The surface this nanobody covered was an alanine-rich helical patch, with its neighbouring strand and loop residues, on a bacterial RNA-binding S4 domain-containing protein.

Target sequence: MESTRVDRWLWAVRLTKTRSDAAAACKGGHVRVNDRPAKAATSVSPGDEVRARVGDKTKVVEVVRVIQKRVGAADAATCFIDRTPAPPPEAAIPVARRDRGAGRPTKRERRVLDKFRTGQL

Starting nanobody (VHH): QLQLVESGGGLVQAGGSLRLSCTASGFGPVYGWFRQGPGKEREFVASILVNLGETYYADSVKGRFTISRDNAKNTLYLQMNSLKSEDTAVYYCATYTTFGGDAYDPNSYDYWGKGTRVTVSS

Co-folded model of the target and the binder:
Amino acid sequence: MESTRVDRWLWAVRLTKTRSDAAAACKGGHVRVNDRPAKAATSVSPGDEVRARVGDKTKVVEVVRVIQKRVGAADAATCFIDRTPAPPPEAAIPVARRDRGAGRPTKRERRVLDKFRTGQL
Amino acid sequence: QLQLVESGGGLVQAGGSLRLSCTASGFGPVYGWFRQGPGKEREFVASILVNLGETYYADSVKGRFTISRDNAKNTLYLQMNSLKSEDTAVYYCATYTTFGGDAYDPNSYDYWGKGTRVTVSS
């Protein structure tokens, strides 16, 4: 089974803008893999759940494809499933604002994606 | 098996608007709208990257068409405004999961709907 470091993966699939942002999120205790705190070097593999806070945004994603180099937005989109829960409806609270990361390229791993076709998402 | 069903096509006067819908039976990370006019090859119209929310448009439709998605309904939309006779075509929705694909290239798309006809009269 193929694996890579979670900090590299977060950057490679464009969930962070830079490798330093990904490493800082891990060092700051803002990254969990399969509900366990993760260090920058913690391994991720297809099927793992990654929870990461970068800036003021928290993302919960399932790993579909492991890659080690940063790719364009379309390929990045095929590498994970966004499972972030919808925010609860609450009264507005003044908070400091941050931009979120984004980017793309595409390729698929058929075995993992067949779970979606069968309704096991 | 992932299935795509388009709806919302019809006859409209130039300058008018239509909204196309595409309901998908499963998850796809990349969706596109394509069209095939009379005597022409199938051409790219618009795409959306579901997980990242980014959209792309053919130059001929920029500013007039908007692709969007309702994740709760698993439904893709194409809002078409300021329609021209050149927009007359069968419109198809499509999706792919292939790493290394090109969202602009119809050959990258694995799953296709049967199409919905749009006719723009002068």
């Amino acid at each position: 089974m193929e694996s890579t470091r979670v900090d590299r993966w977060l950057w490679a699939v464009r969930l962070t803008k830079t490798r330093s942002d990904a490493a800082a999120a891990c060092k700051g205790g803002h990254v969990r893999v399969n509900d366990r705190p993760a260090k920058a070097a913690t391994s991720v593999s297809p099927g793992d759940e990654v929870r990461a806070r970068v800036g003021d945004k928290t993302k919960v994603v399932e790993v579909v494809r492991v890659i080690q180099k940063r790719v364009g937005a379309a390929d990045a989109a095929t590498c994970f499933i966004d499972r972030t829960p919808a925010p609860p409806p609450e009264a507005a609270i003044p908070v400091a604002r941050r931009d979120r990361g984004a980017g793309r390229p595409t390729k698929r791993e058929r075995r993992v994606l067949d779970k979606f076709r069968t309704g096991q998402l | 098996q992932l299935q795509l069903v388009e709806s919302g096509g019809g006859l409209v006067q130039a300058g008018g608007s239509l909204r196309l819908s595409c309901t998908a039976s499963g998850f796809g990370p990349v969706y596109g709208w394509f069209r095939q006019g009379p005597g022409k090859e199938r051409e790219f119209v618009a795409s959306i990257l579901v997980n990242l929310g980014e959209t792309y448009y053919a130059d001929s439709v920029k500013g007039r068409f908007t692709i969007s998605r309702d994740n709760a309904k698993n439904t893709l939309y194409l809002q078409m405004n300021s329609l021209k006779s050149e927009d007359t075509a069968v419109y198809y929705c499509a999706t792919y999961t292939t790493f290394g694909g090109d969202a602009y290239d119809p050959n990258s798309y694995d799953y296709w709907g049967k199409g919905t006809r749009v006719t723009v009269s002068s």

Every structure and outcome here came from computational prediction, and none was confirmed by experiment. Numbering runs sequentially along each chain, without an antibody scheme. Each variant was made from the incumbent, the best design up to that point, and all substitutions were in the binder.

## Variant 1: N51F/D110S

N51F/D110S was predicted to diminish binding relative to the starting design. Binder N51 had hydrogen-bonded to the backbone of target A77 and F80 and rested against F80, while binder D110 had no stable contact. Phenylalanine's side chain cannot make those bonds, a plausible cost, but the variant had no reliable pose and the two effects could not be separated.

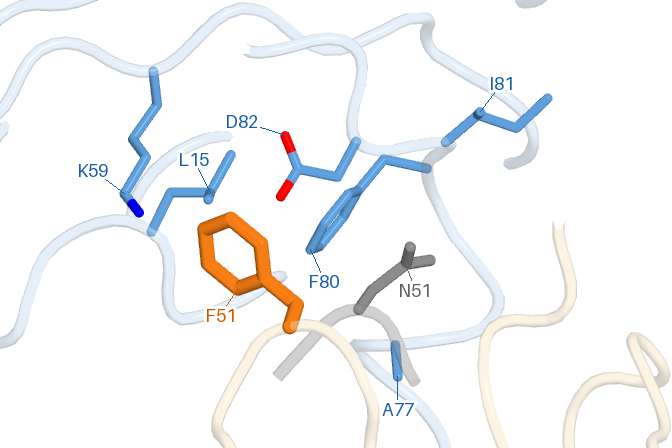
N51F is shown near target K59, A77, F80 and D82, with the old side chain gray, the new one orange and target residues blue. Throughout, dashed lines are the polar contacts of just the one model drawn; some don't hold up in repeat predictions, and the text doesn't count them.

## Variant 2: Y96N/T97P

Computed binding went down with Y96N/T97P. Binder Y96 had only grazed target A74, and binder T97 had brushed target R65 and T78. The variant could not be placed with confidence. With so little contact at stake, the loss of the ring or proline's constrained backbone may have disturbed the base of CDR3.

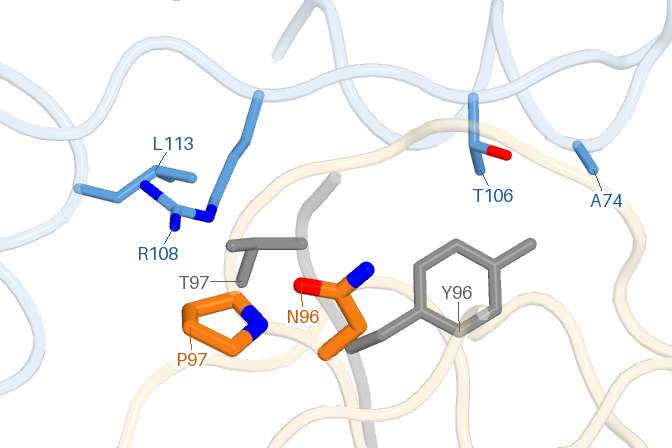
Y96N/T97P is laid onto the incumbent's pose, with target A74, T106, R108 and L113.

## Variant 3: F27I

F27I was predicted to be tolerated, leaving binding about unchanged. Neither side chain held a steady contact with the target. The pose shifted and binder N51 gained a backbone hydrogen bond to target K59, but the starting design remained the incumbent.

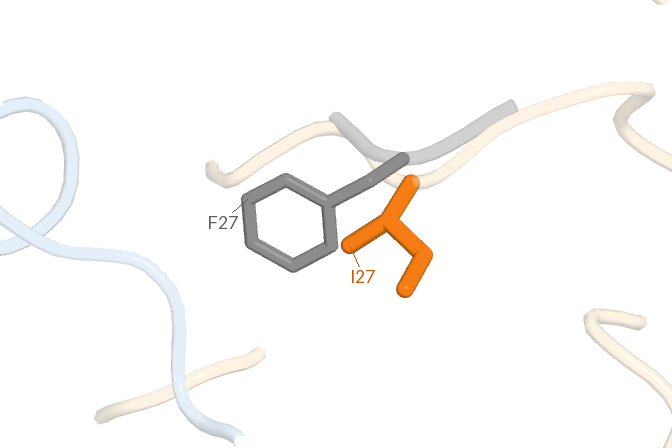
F27I is shown with the old binder laid onto the new pose and no target residue close enough to draw.

## Variant 4: L49P/N51T

The pair L49P/N51T was predicted to be damaging. Binder L49 had lain against target A73 and A74, while binder N51 bonded to the target backbone. No dependable pose emerged. Proline may have distorted CDR2, or the shorter threonine may have missed asparagine's partners.

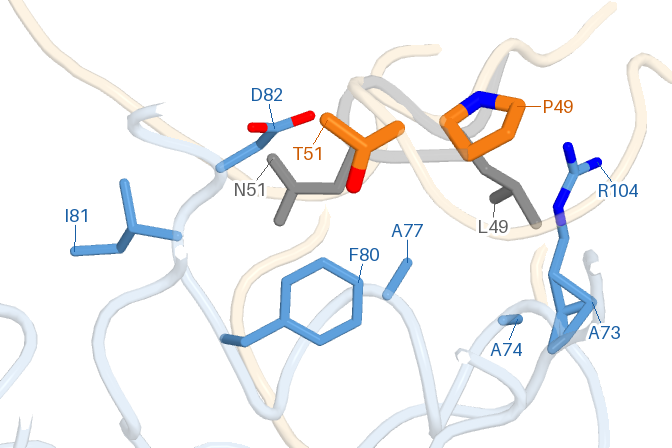
L49P/N51T is overlaid on the incumbent's pose beside target A73, A74, A77 and F80.

## Variant 5: E54D/F99D

With E54D/F99D, computed binding fell. Binder E54 had only skimmed target A73, whereas binder F99 had nestled among target R65, I67, V71, D75 and C79. The new pose was uncertain. A carboxylate in that partly hydrophobic site, beside acidic D75, seemed the likelier problem, although neither substitution was tried alone.

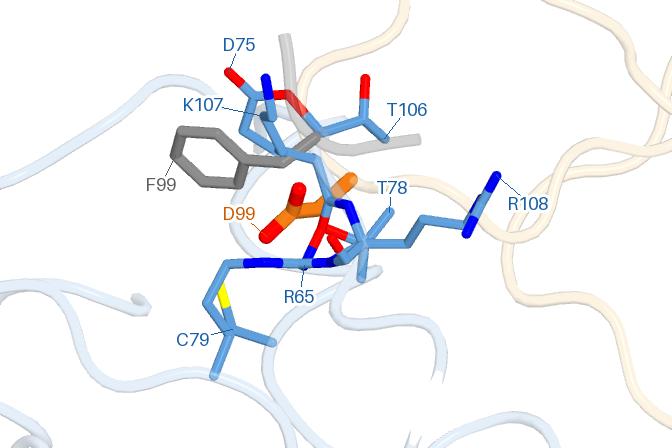
F99D is laid onto the incumbent's pose near target R65, D75, T78 and C79.

## Variant 6: L49A

L49A was predicted to boost binding greatly, and it became the incumbent. Leucine had touched target A73 and A74, while alanine reached only A73. The pose shifted, bringing binder V30 against target A74, binder N51 against target D82 and binder L52 against target R14. N51 lost its hydrogen bond to the backbone of target A77. Helical alanines offer a bulky side chain little to sink into, so trimming the leucine probably let the surrounding loops settle closer.

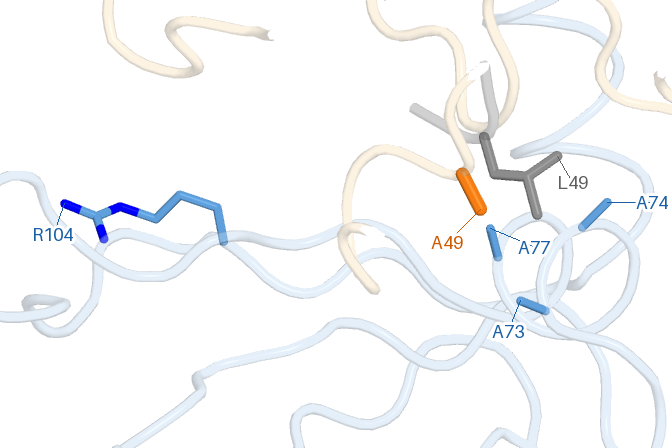
L49A is shown with target A73, A74 and A77.

## Variant 7: L52V

Computed binding went down when L52V was added to the L49A incumbent. Valine met the same target residues as leucine (R14, A73, A76, A77 and F80), though the pose moved. The contacts alone did not explain the drop, but a shorter, beta-branched side chain may have filled the space less well.

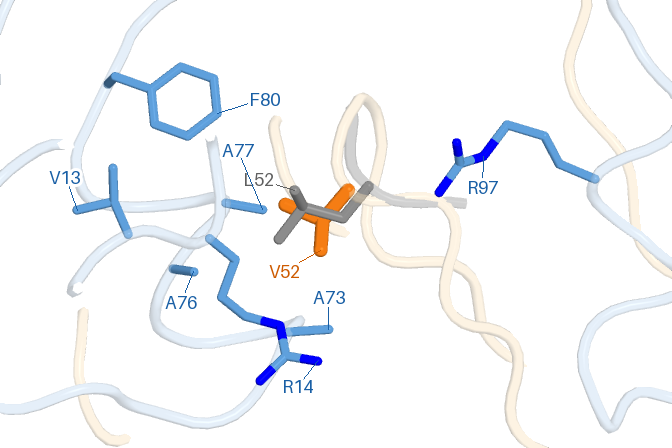
L52V appears among target R14, A73, A76, A77 and F80, with the old binder laid onto the new pose.

## Variant 8: N51I

N51I was predicted to diminish binding. In the incumbent, binder N51 made a backbone hydrogen bond to target K59 and leaned on target D82. Isoleucine touched target K59, F80 and D82 but lacked the bond. Extra nonpolar contact was apparently a poor trade between two charged residues.

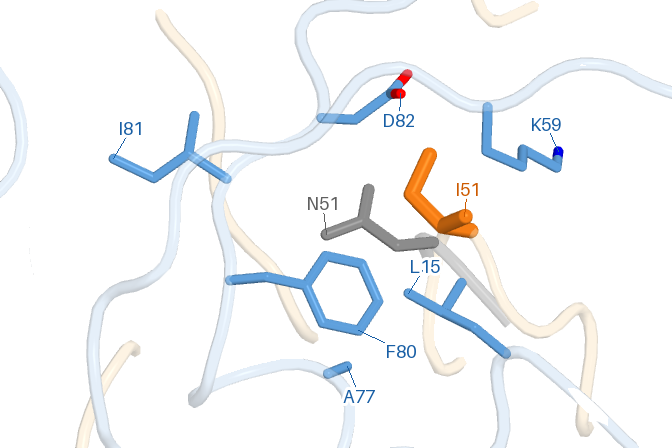
N51I is shown beside target K59, F80 and D82.

## Variant 9: F99G

Computed binding dropped sharply with F99G. The phenyl ring had contacted target I67, V71 and C79 along with R65 and D75, and without it no reliable pose was found. Glycine presumably left that site empty and may also have loosened CDR3.

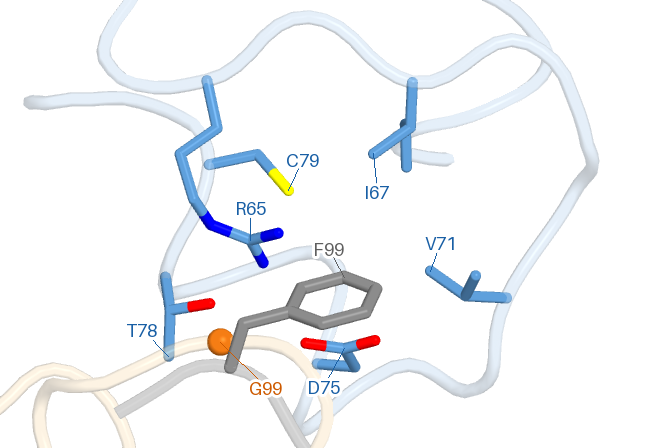
F99G is shown amid target R65, I67, V71, D75 and C79.

## Variant 10: L52F/T98S

L52F/T98S left predicted binding about level and was not carried forward. Binder F52 kept all of leucine's target partners, and binder S98 grazed target T78 as threonine had. Binder N51 lost its contact with target D82. Taken with L52V, this suggested that position 52 accepted a larger hydrophobic group more readily than a smaller one.

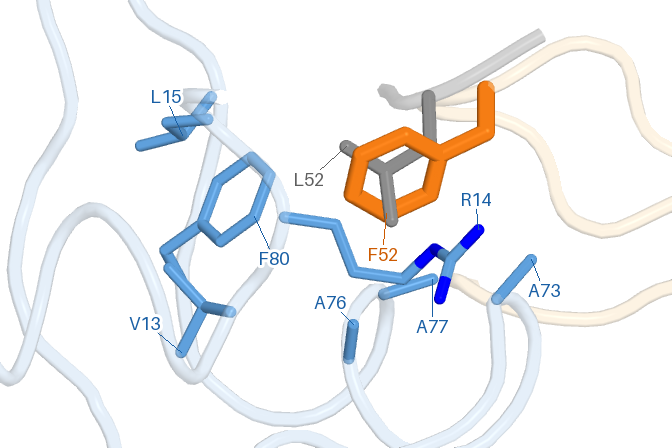
L52F is shown with target R14, A73, A76, A77 and F80.

## Variant 11: F99R

F99R was predicted to be severely damaging. The ring's fit against target I67, V71 and C79 gave way to an uncertain pose. Arginine could in principle pair with target D75, but its charge probably suited neither these nonpolar residues nor nearby target R65.

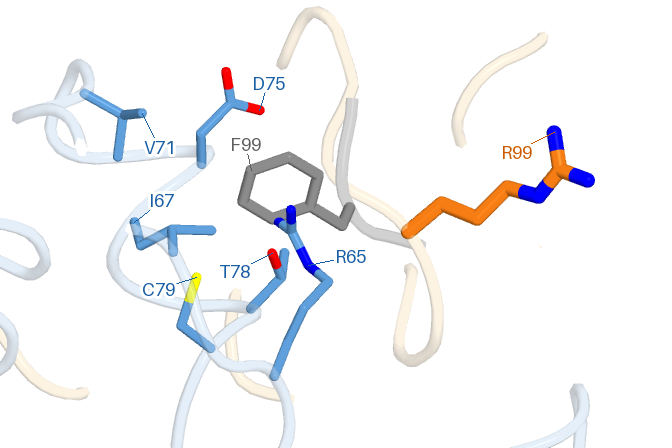
F99R is drawn with target R65, I67, V71, D75 and C79.

## Variant 12: F99A

With F99A, computed binding went down steeply, and the binder could not be confidently placed. Alanine is uncharged and less flexible than glycine, so the likeliest common cause at this position was losing the large ring against target I67, V71 and C79.

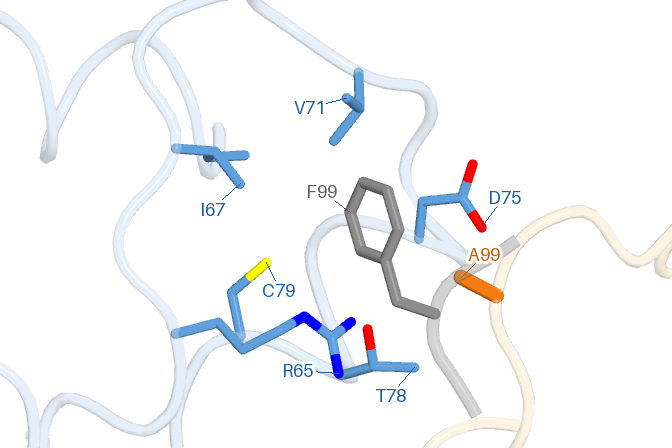
F99A is shown next to target R65, I67, V71 and C79.

## Variant 13: A49F

A49F was predicted to diminish binding greatly. Binder A49 had sat against target A73, and phenylalanine yielded no trustworthy pose. Together with L49A, this pointed to very little room between this position and the target helix.

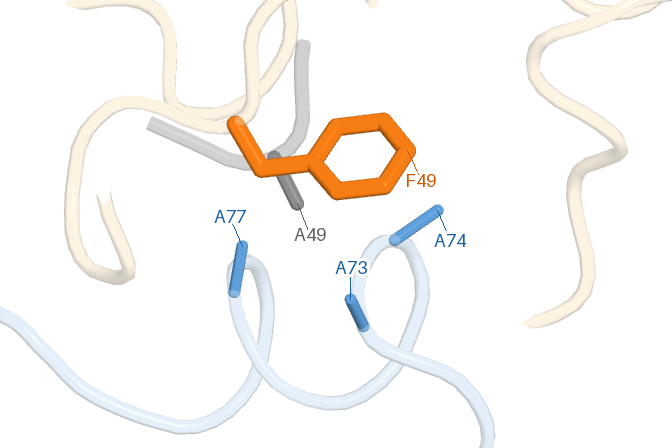
A49F is shown by target A73, A74 and A77.

## Variant 14: V30M/G100Y

V30M/G100Y sent computed binding far down. Binder V30 had touched target A74, and the backbone of binder G100 had hydrogen-bonded to target D75. The variant's placement was unclear. Methionine may have crowded the helix, or tyrosine may have upset a turn that needed glycine.

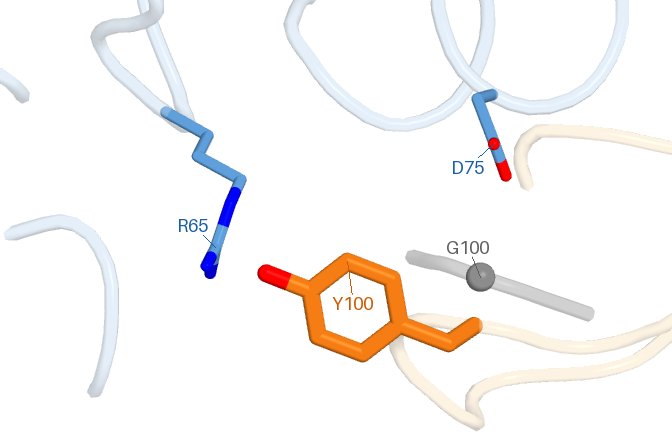
G100Y is laid onto the incumbent's pose near target R65 and D75.

## Variant 15: P29K/Y96S

P29K/Y96S was predicted to be highly damaging. Binder P29 had rested on target A77 and T78, while binder Y96 lightly touched target A74 and T78. No credible pose remained. A flexible, charged lysine could be a poor replacement for compact proline on this patch, though losing the tyrosine may also have mattered.

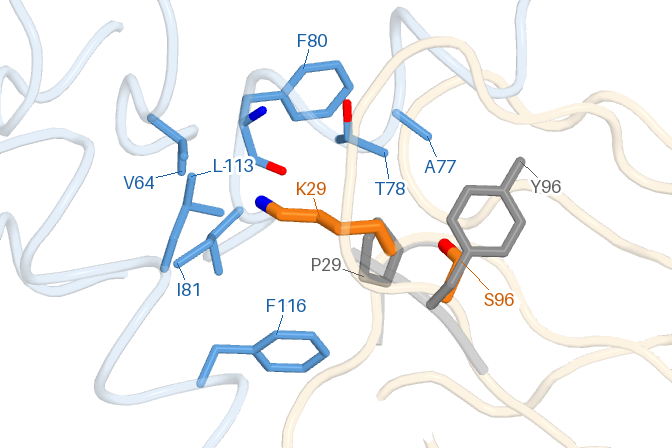
P29K/Y96S is overlaid on the incumbent's pose with target A77, T78, F80 and I81.

## Variant 16: G28S/Y31M

G28S/Y31M was predicted to be strongly advantageous, and both substitutions joined L49A in the incumbent. Neither position had a steady target contact before or after, but neighbouring binder F27 gained one with target F80. The benefit was probably indirect, perhaps through a reshaped CDR1, and could not be assigned to either substitution.

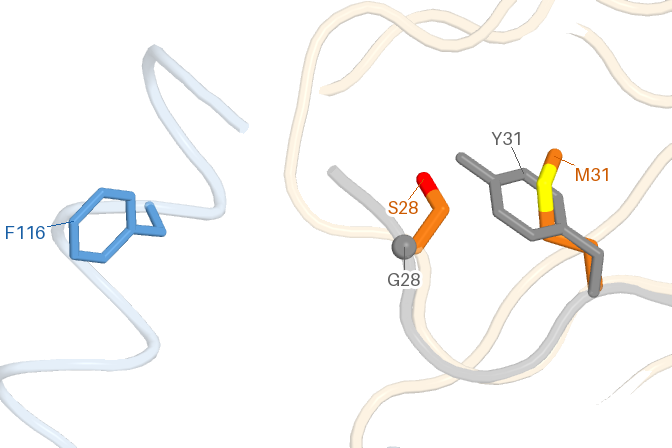
G28S/Y31M is shown with target F116.

## Variant 17: N51R

Against that incumbent, computed binding went down with N51R. Asparagine had touched target D82, whereas arginine contacted both target F80 and D82 and formed a salt bridge with the latter. These added contacts did not explain the loss. Ordering and desolvating a long charged side chain may have cost more than the bridge returned.

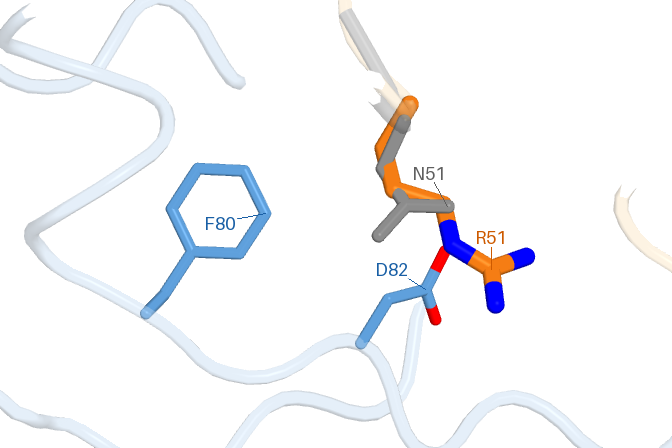
N51R is shown beside target F80 and D82.

## The best design and what the target favored

The best design carried G28S/Y31M/L49A. Its interface was confidently modelled, and its predicted binding was far better than at the start.

Final sequence: QLQLVESGGGLVQAGGSLRLSCTASGFSPVMGWFRQGPGKEREFVASIAVNLGETYYADSVKGRFTISRDNAKNTLYLQMNSLKSEDTAVYYCATYTTFGGDAYDPNSYDYWGKGTRVTVSS

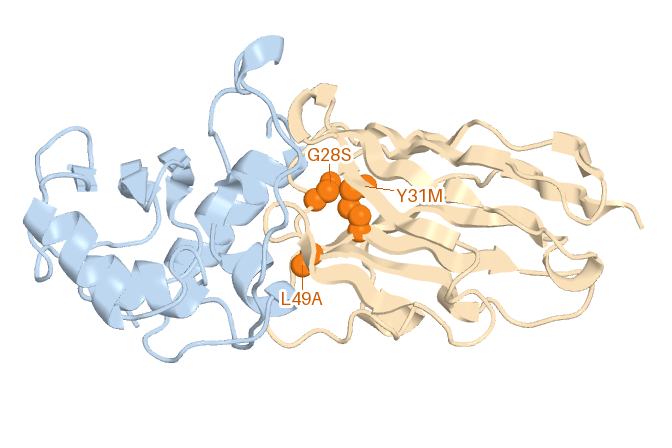
The whole final complex is shown with the target pale blue, the binder pale orange and the side chains that differ from the start as orange spheres.

The predictions favored a large aromatic anchor alongside compact residues facing the target helix. Binder F99 supplied the anchor among target R65, I67, V71, D75 and C79, while the backbone of binder G100 bonded to D75. Binder P29, V30 and A49 covered target A73, A74, A77 and T78. The case for a small side chain was clearest at 49, since positions 29, 30 and 100 changed only in pairs.

Around that core, binder position 52 suited leucine or phenylalanine, and position 51 did best as a modest, polar asparagine beside target D82. Binder F27 lay against target T78, F80 and I81 once S28 and M31 were in place, and binder E54 touched target A73. The predictions argued against replacing binder F99 with small or charged residues, adding bulk at 49, shortening 52, or exchanging N51 for a hydrophobic or long charged side chain, even one that made more contacts.